# Shaping a nanobody against a DUF2442 protein

A tryptophan on a surface loop is the landmark of this binding site on a DUF2442 domain-containing protein from the Terrabacteria group. The site extends from that loop to strands carrying a histidine, small hydrophobic side chains and an aspartate.

Target sequence: MLQPKIKKVVPLKDYKLLLSYETGENKVFAVKPYIAGNWYGELRDISYFKTVHLIPDGTGIAWTNGQDIAPHELYEQSSPL

Starting nanobody (VHH): QVQLVESGGGLVQAGGSLRLSCGASGTSSIFRLMGWYRQASGKQRELVASINIYGVELYADSVKGRFTISRDNAKNTVYLQMNSLKPEDTAVYYCKAILRRGGDAIDYWGQGTQVTVSS

In silico complex, binder last:
């Protein structure tokens, strides 16, 4: 099950991400449920949360220390804008 | 046992260059993050540069434009090219690496290598 590629990711308030897909879809993803433990808990720092970036080939997103979220979770669990 | 071993430190005149290396042993896994921290005498350890598994680099403002981080996943090695060195860069430089294990992340640290920049 291939998801469309992401062309842009923008951090929003309340630990949300705006995901713009190559299909023209714009979706909002809530990261807050993932923010737990020693690895994903770093995302609680808002300055760090804002380091989110596209993986180079557009298949997903990651943060500076290497946290990522599965591409299918990003697409399936996000809400239309 | 995962071990990180730094090399390449030493004494250099201001304006000079050094290349630090940090080799990892004891795992064939790819680290989620590799990087360099430094601690000057009497100061807190601070991030210098990091590079994540996707190749995205982060630099402290004080070293941007002068230092370059890179990694070689086949050799499990991270490098720091330090150019235009200043006396303020004098510190013990520590290698850090992060490995995912069993749903958690484990930080590994090297023993440190001294970099001394003379005026």
């Amino acid at each position: 099950m291939l998801q469309p590629k992401i062309k842009k990711v923008v951090p929003l308030k309340d630990y949300k991400l705006l995901l713009s897909y190559e299909t023209g879809e714009n979706k909002v993803f809530a990261v807050k449920p993932y923010i737990a433990g020693n690895w994903y808990g770093e995302l609680r720092d808002i300055s760090y949360f804002k380091t989110v970036h596209l993986i180079p080939d557009g298949t997903g997103i990651a943060w500076t220390n290497g946290q990522d979220i599965a591409p299918h979770e990003l697409y399936e669990q996000s809400s239309p804008l | 046992q995962v071990q990180l071993v730094e090399s390449g430190g030493g004494l250099v005149q201001a304006g000079g260059s050094l290349r630090l290396s940090c080799g990892a042993s004891g795992t064939s896994s790819i680290f989620r993050l590799m990087g360099w921290y430094r601690q000057a005498s009497g100061k807190q350890r601070e991030l210098v540069a990091s590079i994540n598994i996707y190749g995205v680099e982060l630099y402290a403002d004080s070293v941007k434009g002068r230092f370059t981080i890179s990694r070689d996943n086949a050799k499990n090695t991270v490098y720091l090219q330090m150019n235009s060195l200043k006396p303020e860069d004098t510190a013990v430089y520590y290698c850090k690496a992060i490995l995912r294990r069993g749903g958690d992340a484990i930080d590994y640290w090297g023993q440190g290598t001294q970099v001394t920049v003379s005026s």

Every structure and binding outcome here comes from computation rather than measurement. Numbering is sequential along each chain, and residues belong to the nanobody unless assigned to the target. Each variant is built on the template, meaning the best design so far.

At the start, the nanobody's first and third binding loops, CDR1 and CDR3, gather around target Trp39, while CDR2 lies against the strands.

## CDR3 and the tryptophan loop

The first variant combines Gly103Tyr and Ala105Gly. Gly103 has no steady partner, while Ala105 rests on target Trp39 and hydrogen-bonds through its backbone to target Asn38. This mutant should bind more avidly than the starting design, and it becomes the template.

Tyr103 lies against target Tyr34, Ala36 and Tyr40 and forms backbone-to-backbone hydrogen bonds with target Trp39 and Tyr40. Gly105 keeps its backbone bond, and Arg100 gains a salt bridge to target Asp68. The ring probably covers unused surface while glycine lets the loop settle, although their contributions cannot be separated.

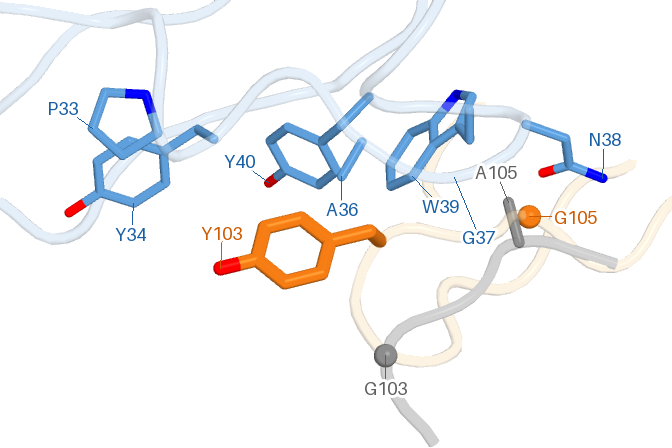
Gly103Tyr and Ala105Gly near target Tyr34, Trp39 and Tyr40, with the old binder overlaid on the new pose, old side chains gray, new ones orange and target residues blue. These views use one predicted model apiece and draw its polar contacts as dashes; the discussion ignores those that don't recur across predictions.

## CDR2 on the strands, and the flanking loops

Tyr54Phe and Tyr103Ala alter both that CDR3 ring and Tyr54, which touches target Ile55 and Ala62 and hydrogen-bonds to target Asp68. The prediction is sharply reduced binding. Phe54 keeps the packing but lacks the bonding hydroxyl, and Ala103 only grazes the target. Either loss could be responsible.

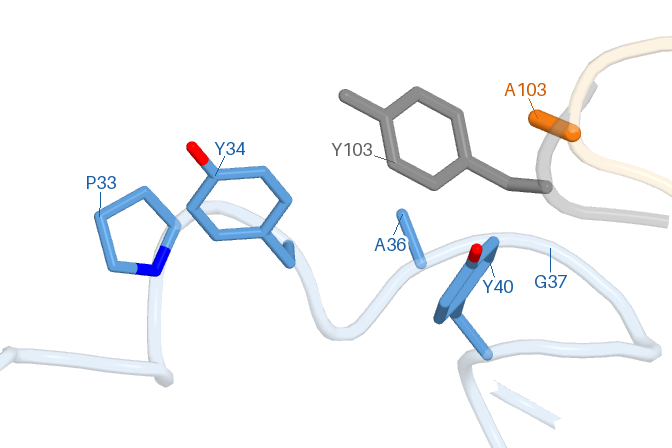
Tyr103Ala beside target Tyr34, Ala36 and Tyr40.

Tyr54Lys and Val56Ser replace the same CDR2 tyrosine and a valine resting on target His53. This binder is modelled as a far weaker hit than the template. No reliable pose emerges, suggesting that a positive charge near target Asp68 cannot make up for lost packing.

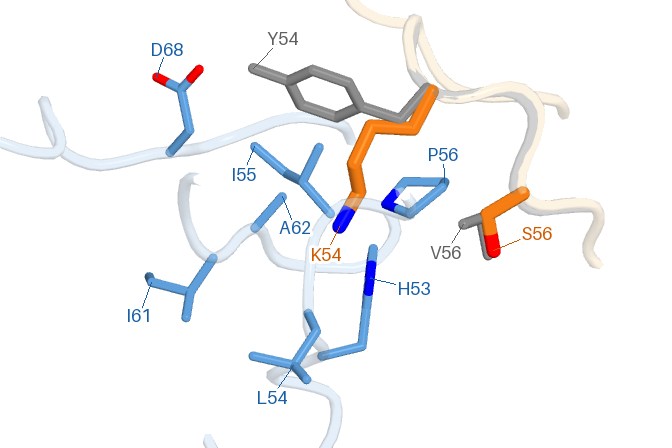
Tyr54Lys and Val56Ser overlaid on the template's pose near target His53, Ile55 and Asp68.

Asn52Gln lengthens a residue that bonds to the backbone of target Trp63 and Thr64, and Tyr103Trp enlarges the ring beside target Tyr34. Against the template, the variant loses heavily on predicted affinity. Gln52 bonds to target His53 and Trp63, but both it and Leu58 lose target Thr64. Trp103 still packs, yet lacks the backbone bond to target Tyr40. The larger side chains may shift both loops out of register.

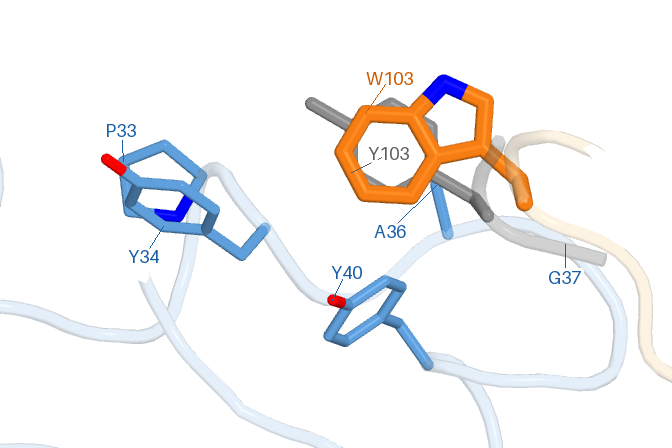
Tyr103Trp beside target Tyr34, Ala36 and Tyr40.

Next come Arg32Asn and Gly102Met. Arg32 leans on target Trp39, bonds to the backbone of target Gly66 and pairs with target Asp68, whereas Gly102 only brushes target Tyr40. The mutant should bind much less avidly. Its placement is uncertain, plausibly because the short, neutral asparagine cannot form a salt bridge, though methionine may also disturb CDR3.

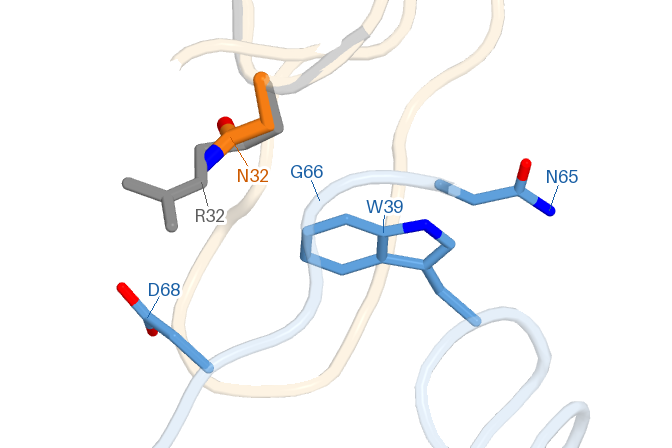
Arg32Asn overlaid on the template's pose near target Trp39, Gly66 and Asp68.

Tyr54Leu and Asp104Gly exchange the ring beside target Asp68 and an aspartate that bonds to the backbone of target Asn38. Together they are predicted to cut binding severely. The complex has no dependable geometry, perhaps because neither new residue offers a side-chain hydrogen bond.

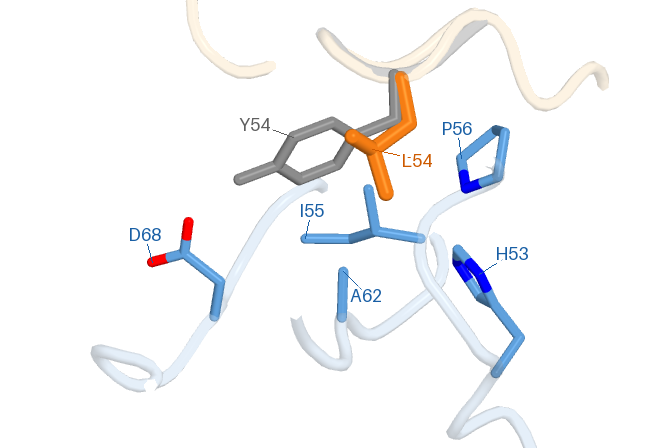
Tyr54Leu overlaid on the template's pose near target Ile55, Ala62 and Asp68.

Tyr54Leu now appears with Leu33Ala, which trims a CDR1 contact with target Asn65. The computed result is a much weaker hit, with no settled pose. The shared substitution suggests that hydrophobicity alone is insufficient at position 54, although neither variant isolates it.

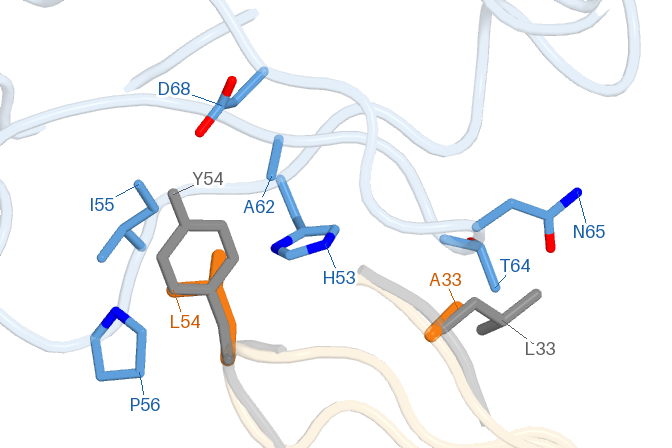
Tyr54Leu and Leu33Ala overlaid on the template's pose near target Ile55, Asn65 and Asp68.

Ser28Thr changes a residue with no lasting contact, while Tyr54Ser shrinks the side chain lying on target Ile55. The variant trails far behind in predicted affinity and cannot be placed reliably. Serine has a hydroxyl, but probably lacks the reach and packing surface of tyrosine.

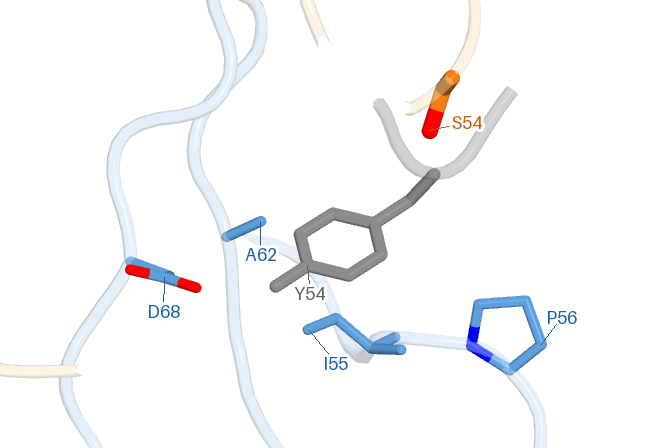
Tyr54Ser beside target Ile55, Ala62 and Asp68.

Tyr54Phe and Gly102Asn alter the hydrogen-bond donor to target Asp68 and the glycine near target Tyr40. This mutant should bind far less avidly. Unlike the earlier Phe54 variant, it has no convincing pose, so replacing the glycine may add to the cost of the missing hydroxyl.

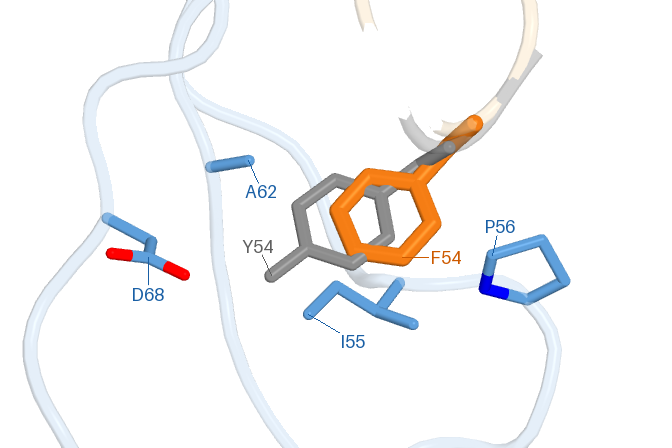
Tyr54Phe beside target Ile55, Pro56, Ala62 and Asp68.

## Around target Thr64 and the CDR3 turn

Leu58Phe enlarges a contact with target Thr64, and Gly102Leu adds bulk where the template skims target Tyr40. The predicted effect is a large drop in binding. Phe58 retains its partner and Leu102 finds none. Despite new packing by Arg32 and Ile98, Arg100 loses its salt bridge and Tyr103 leaves target Tyr34, which suggests a displaced CDR3.

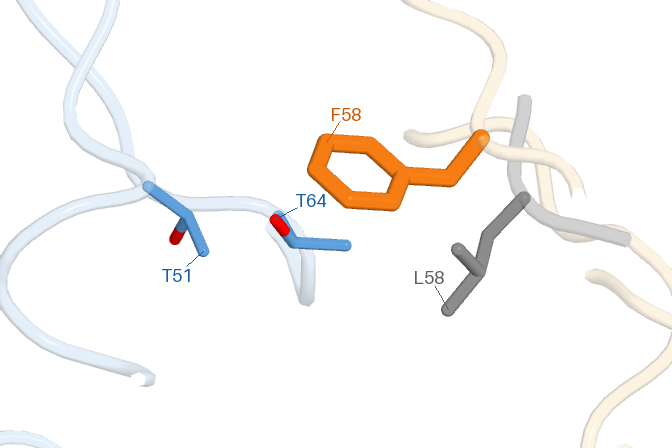
Leu58Phe beside target Thr51 and Thr64.

Leu33Arg and Tyr103Met replace the leucine on target Asn65 and the ring against target Tyr34 and Tyr40. This binder is expected to be a weaker hit. Arg33 adds hydrogen bonds to target Thr64 and Asn65, while Met103 lies on target Ala36 and Gly37 and bonds to the loop's backbone. These gains apparently fail to repay the losses, which include the aromatic packing and Arg100's salt bridge.

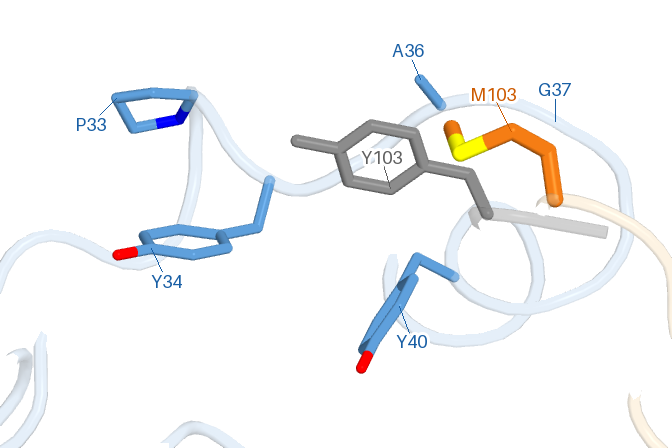
Tyr103Met beside target Tyr34, Ala36, Gly37 and Tyr40.

Leu58Phe, facing target Thr64, is now paired with Gly105Thr, at the backbone link to target Asn38. The variant loses on modelled affinity by a wide margin. Phe58 hardly reaches its partner, and Thr105 touches target Trp39 but gives up the link. Arg100's salt bridge and Tyr103's bond to target Tyr40 also disappear, as though the branched threonine distorts the loop.

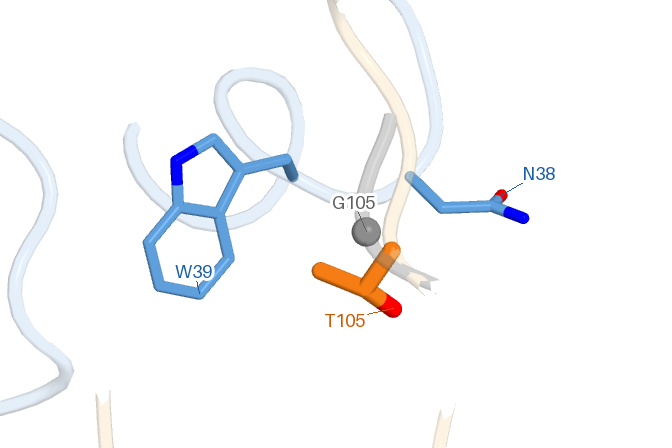
Gly105Thr beside target Asn38 and Trp39.

## Between target Asp68 and Trp39

Tyr54Val and Gly102Ala put small aliphatic groups in place of the ring bonded to target Asp68 and the glycine beside target Tyr40. The mutant should bind much more weakly. Its docking is unresolved; valine cannot supply the hydrogen bond, and even a methyl group may constrain the CDR3 turn.

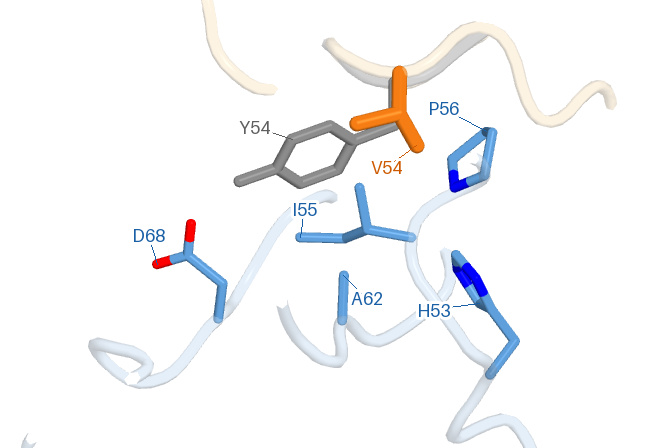
Tyr54Val overlaid on the template's pose near target Ile55, Ala62 and Asp68.

Tyr103Ser and Asp104Asn change neighbours that contact target Tyr34, Ala36, Asn38 and Tyr40. The calculation indicates greatly reduced binding. Ser103 keeps only the backbone bond to target Trp39, and Asn104 bonds to target Asn38 without packing against it. Arg100 loses its bonds to target Tyr40 and Asp68, suggesting that the CDR3 contacts support one another.

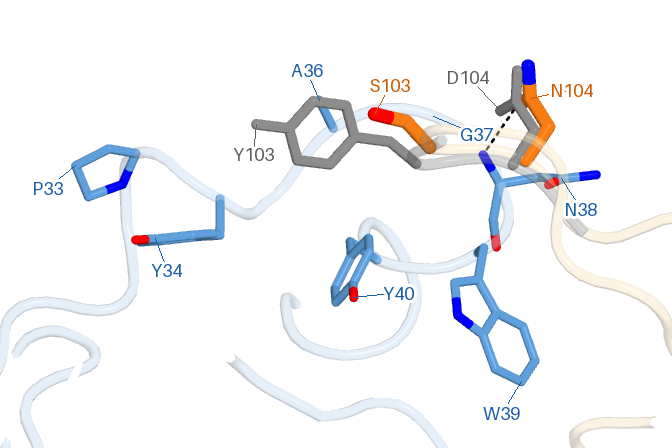
Tyr103Ser and Asp104Asn beside target Tyr34, Asn38, Trp39 and Tyr40.

Arg32Lys changes the cation touching target Trp39, Gly66 and Asp68, and Ile98Thr changes a residue that now just grazes target Trp39. Against the template, this variant wins on predicted affinity, and both substitutions are carried forward.

Lys32 preserves the packing and salt bridge without the bond to target Gly66. Asn52 gains packing against target Thr64, and Tyr54 against target His53. The smaller side chains may let CDR2 sit closer, but neither can be credited alone.

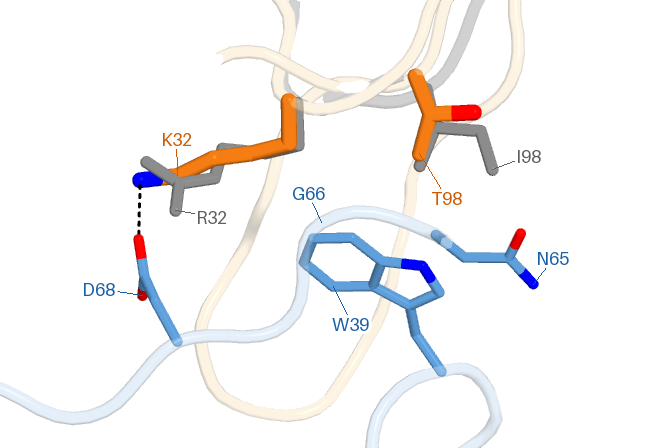
Arg32Lys and Ile98Thr beside target Trp39, Asn65, Gly66 and Asp68.

On the new template, Tyr54His and Arg100Met replace partners of target Asp68; the arginine also lies on target Trp39 and bonds to target Tyr40. Binding is predicted to fall steeply, and no trustworthy pose is found. Methionine cannot pair with a carboxylate, and histidine probably falls short of tyrosine's reach.

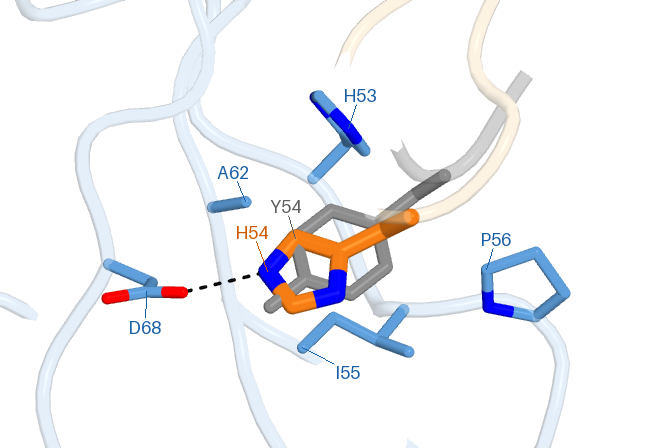
Tyr54His beside target His53, Ile55 and Asp68.

Asn52Gly and Gly105Thr alter the asparagine bonded to target His53, Trp63 and Thr64 and the glycine bonded to target Asn38. This binder is computed to be a far weaker hit, with an uncertain orientation. Deleting the amide removes a likely anchor, while threonine may again strain CDR3.

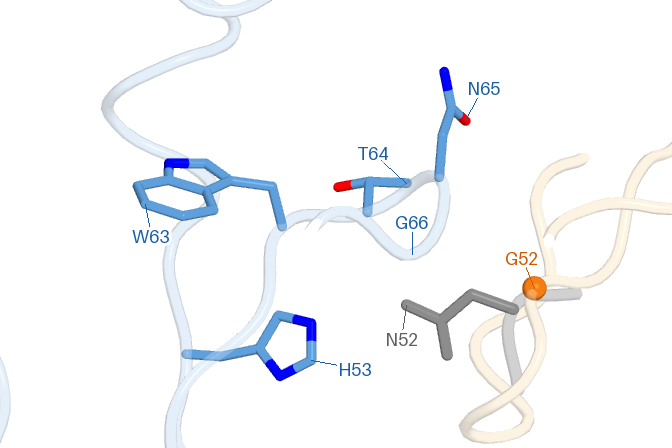
Asn52Gly beside target His53, Trp63 and Thr64.

Asp104Ser and Gly105Leu replace adjacent residues that both hydrogen-bond to target Asn38. The variant falls well below the template in predicted affinity. No clear pose is available to explain why, though leucine may crowd the target's loop.

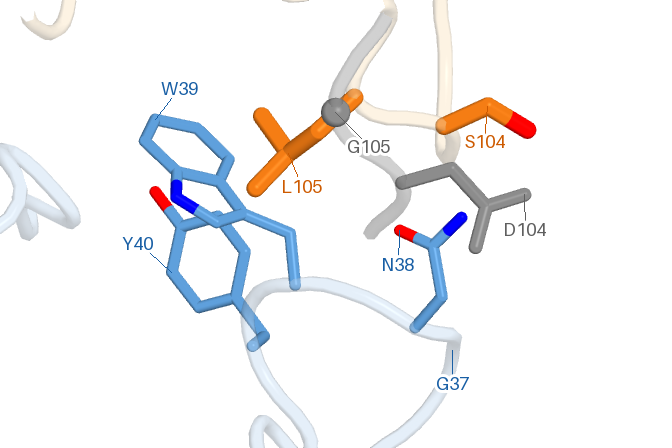
Asp104Ser and Gly105Leu overlaid on the template's pose near target Asn38 and Trp39.

## The whole interface

The best design carries Arg32Lys, Ile98Thr, Gly103Tyr and Ala105Gly. It is predicted to bind far better than the starting nanobody, and its interface is modelled with confidence.

Final sequence: QVQLVESGGGLVQAGGSLRLSCGASGTSSIFKLMGWYRQASGKQRELVASINIYGVELYADSVKGRFTISRDNAKNTVYLQMNSLKPEDTAVYYCKATLRRGYDGIDYWGQGTQVTVSS

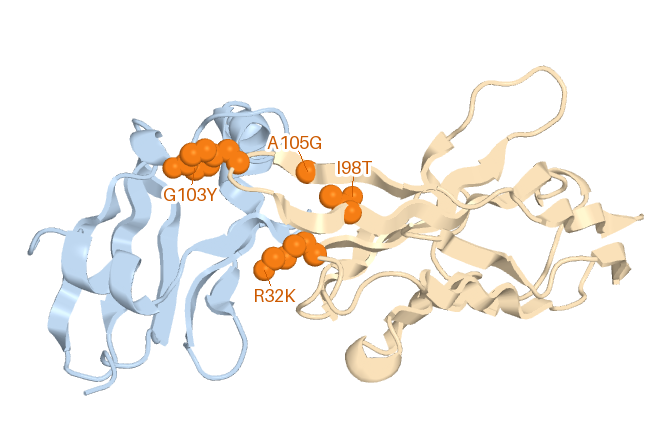
The final complex, with the target pale blue, the nanobody pale orange and side chains that differ from the start as orange spheres.

The predictions favor a binder that surrounds target Asp68 with the positive charges of Lys32 and Arg100 and the hydroxyl of Tyr54, while the long cationic side chains also lie against target Trp39. In CDR2, they favor Tyr54's ring over target Ile55 and Ala62, and the short amide of Asn52 against the target's backbone. In CDR3, they favor tyrosine at 103 against target Tyr34, Ala36 and Tyr40, aspartate at 104 beside target Asn38, and glycines at 102 and 105.

Because substitutions always come in pairs here, each positional preference is an inference. The predictions nevertheless consistently argue against replacing Tyr54 or Tyr103, resizing Asn52, removing the charges at 32, 100 or 104, or adding side chains to those CDR3 glycines.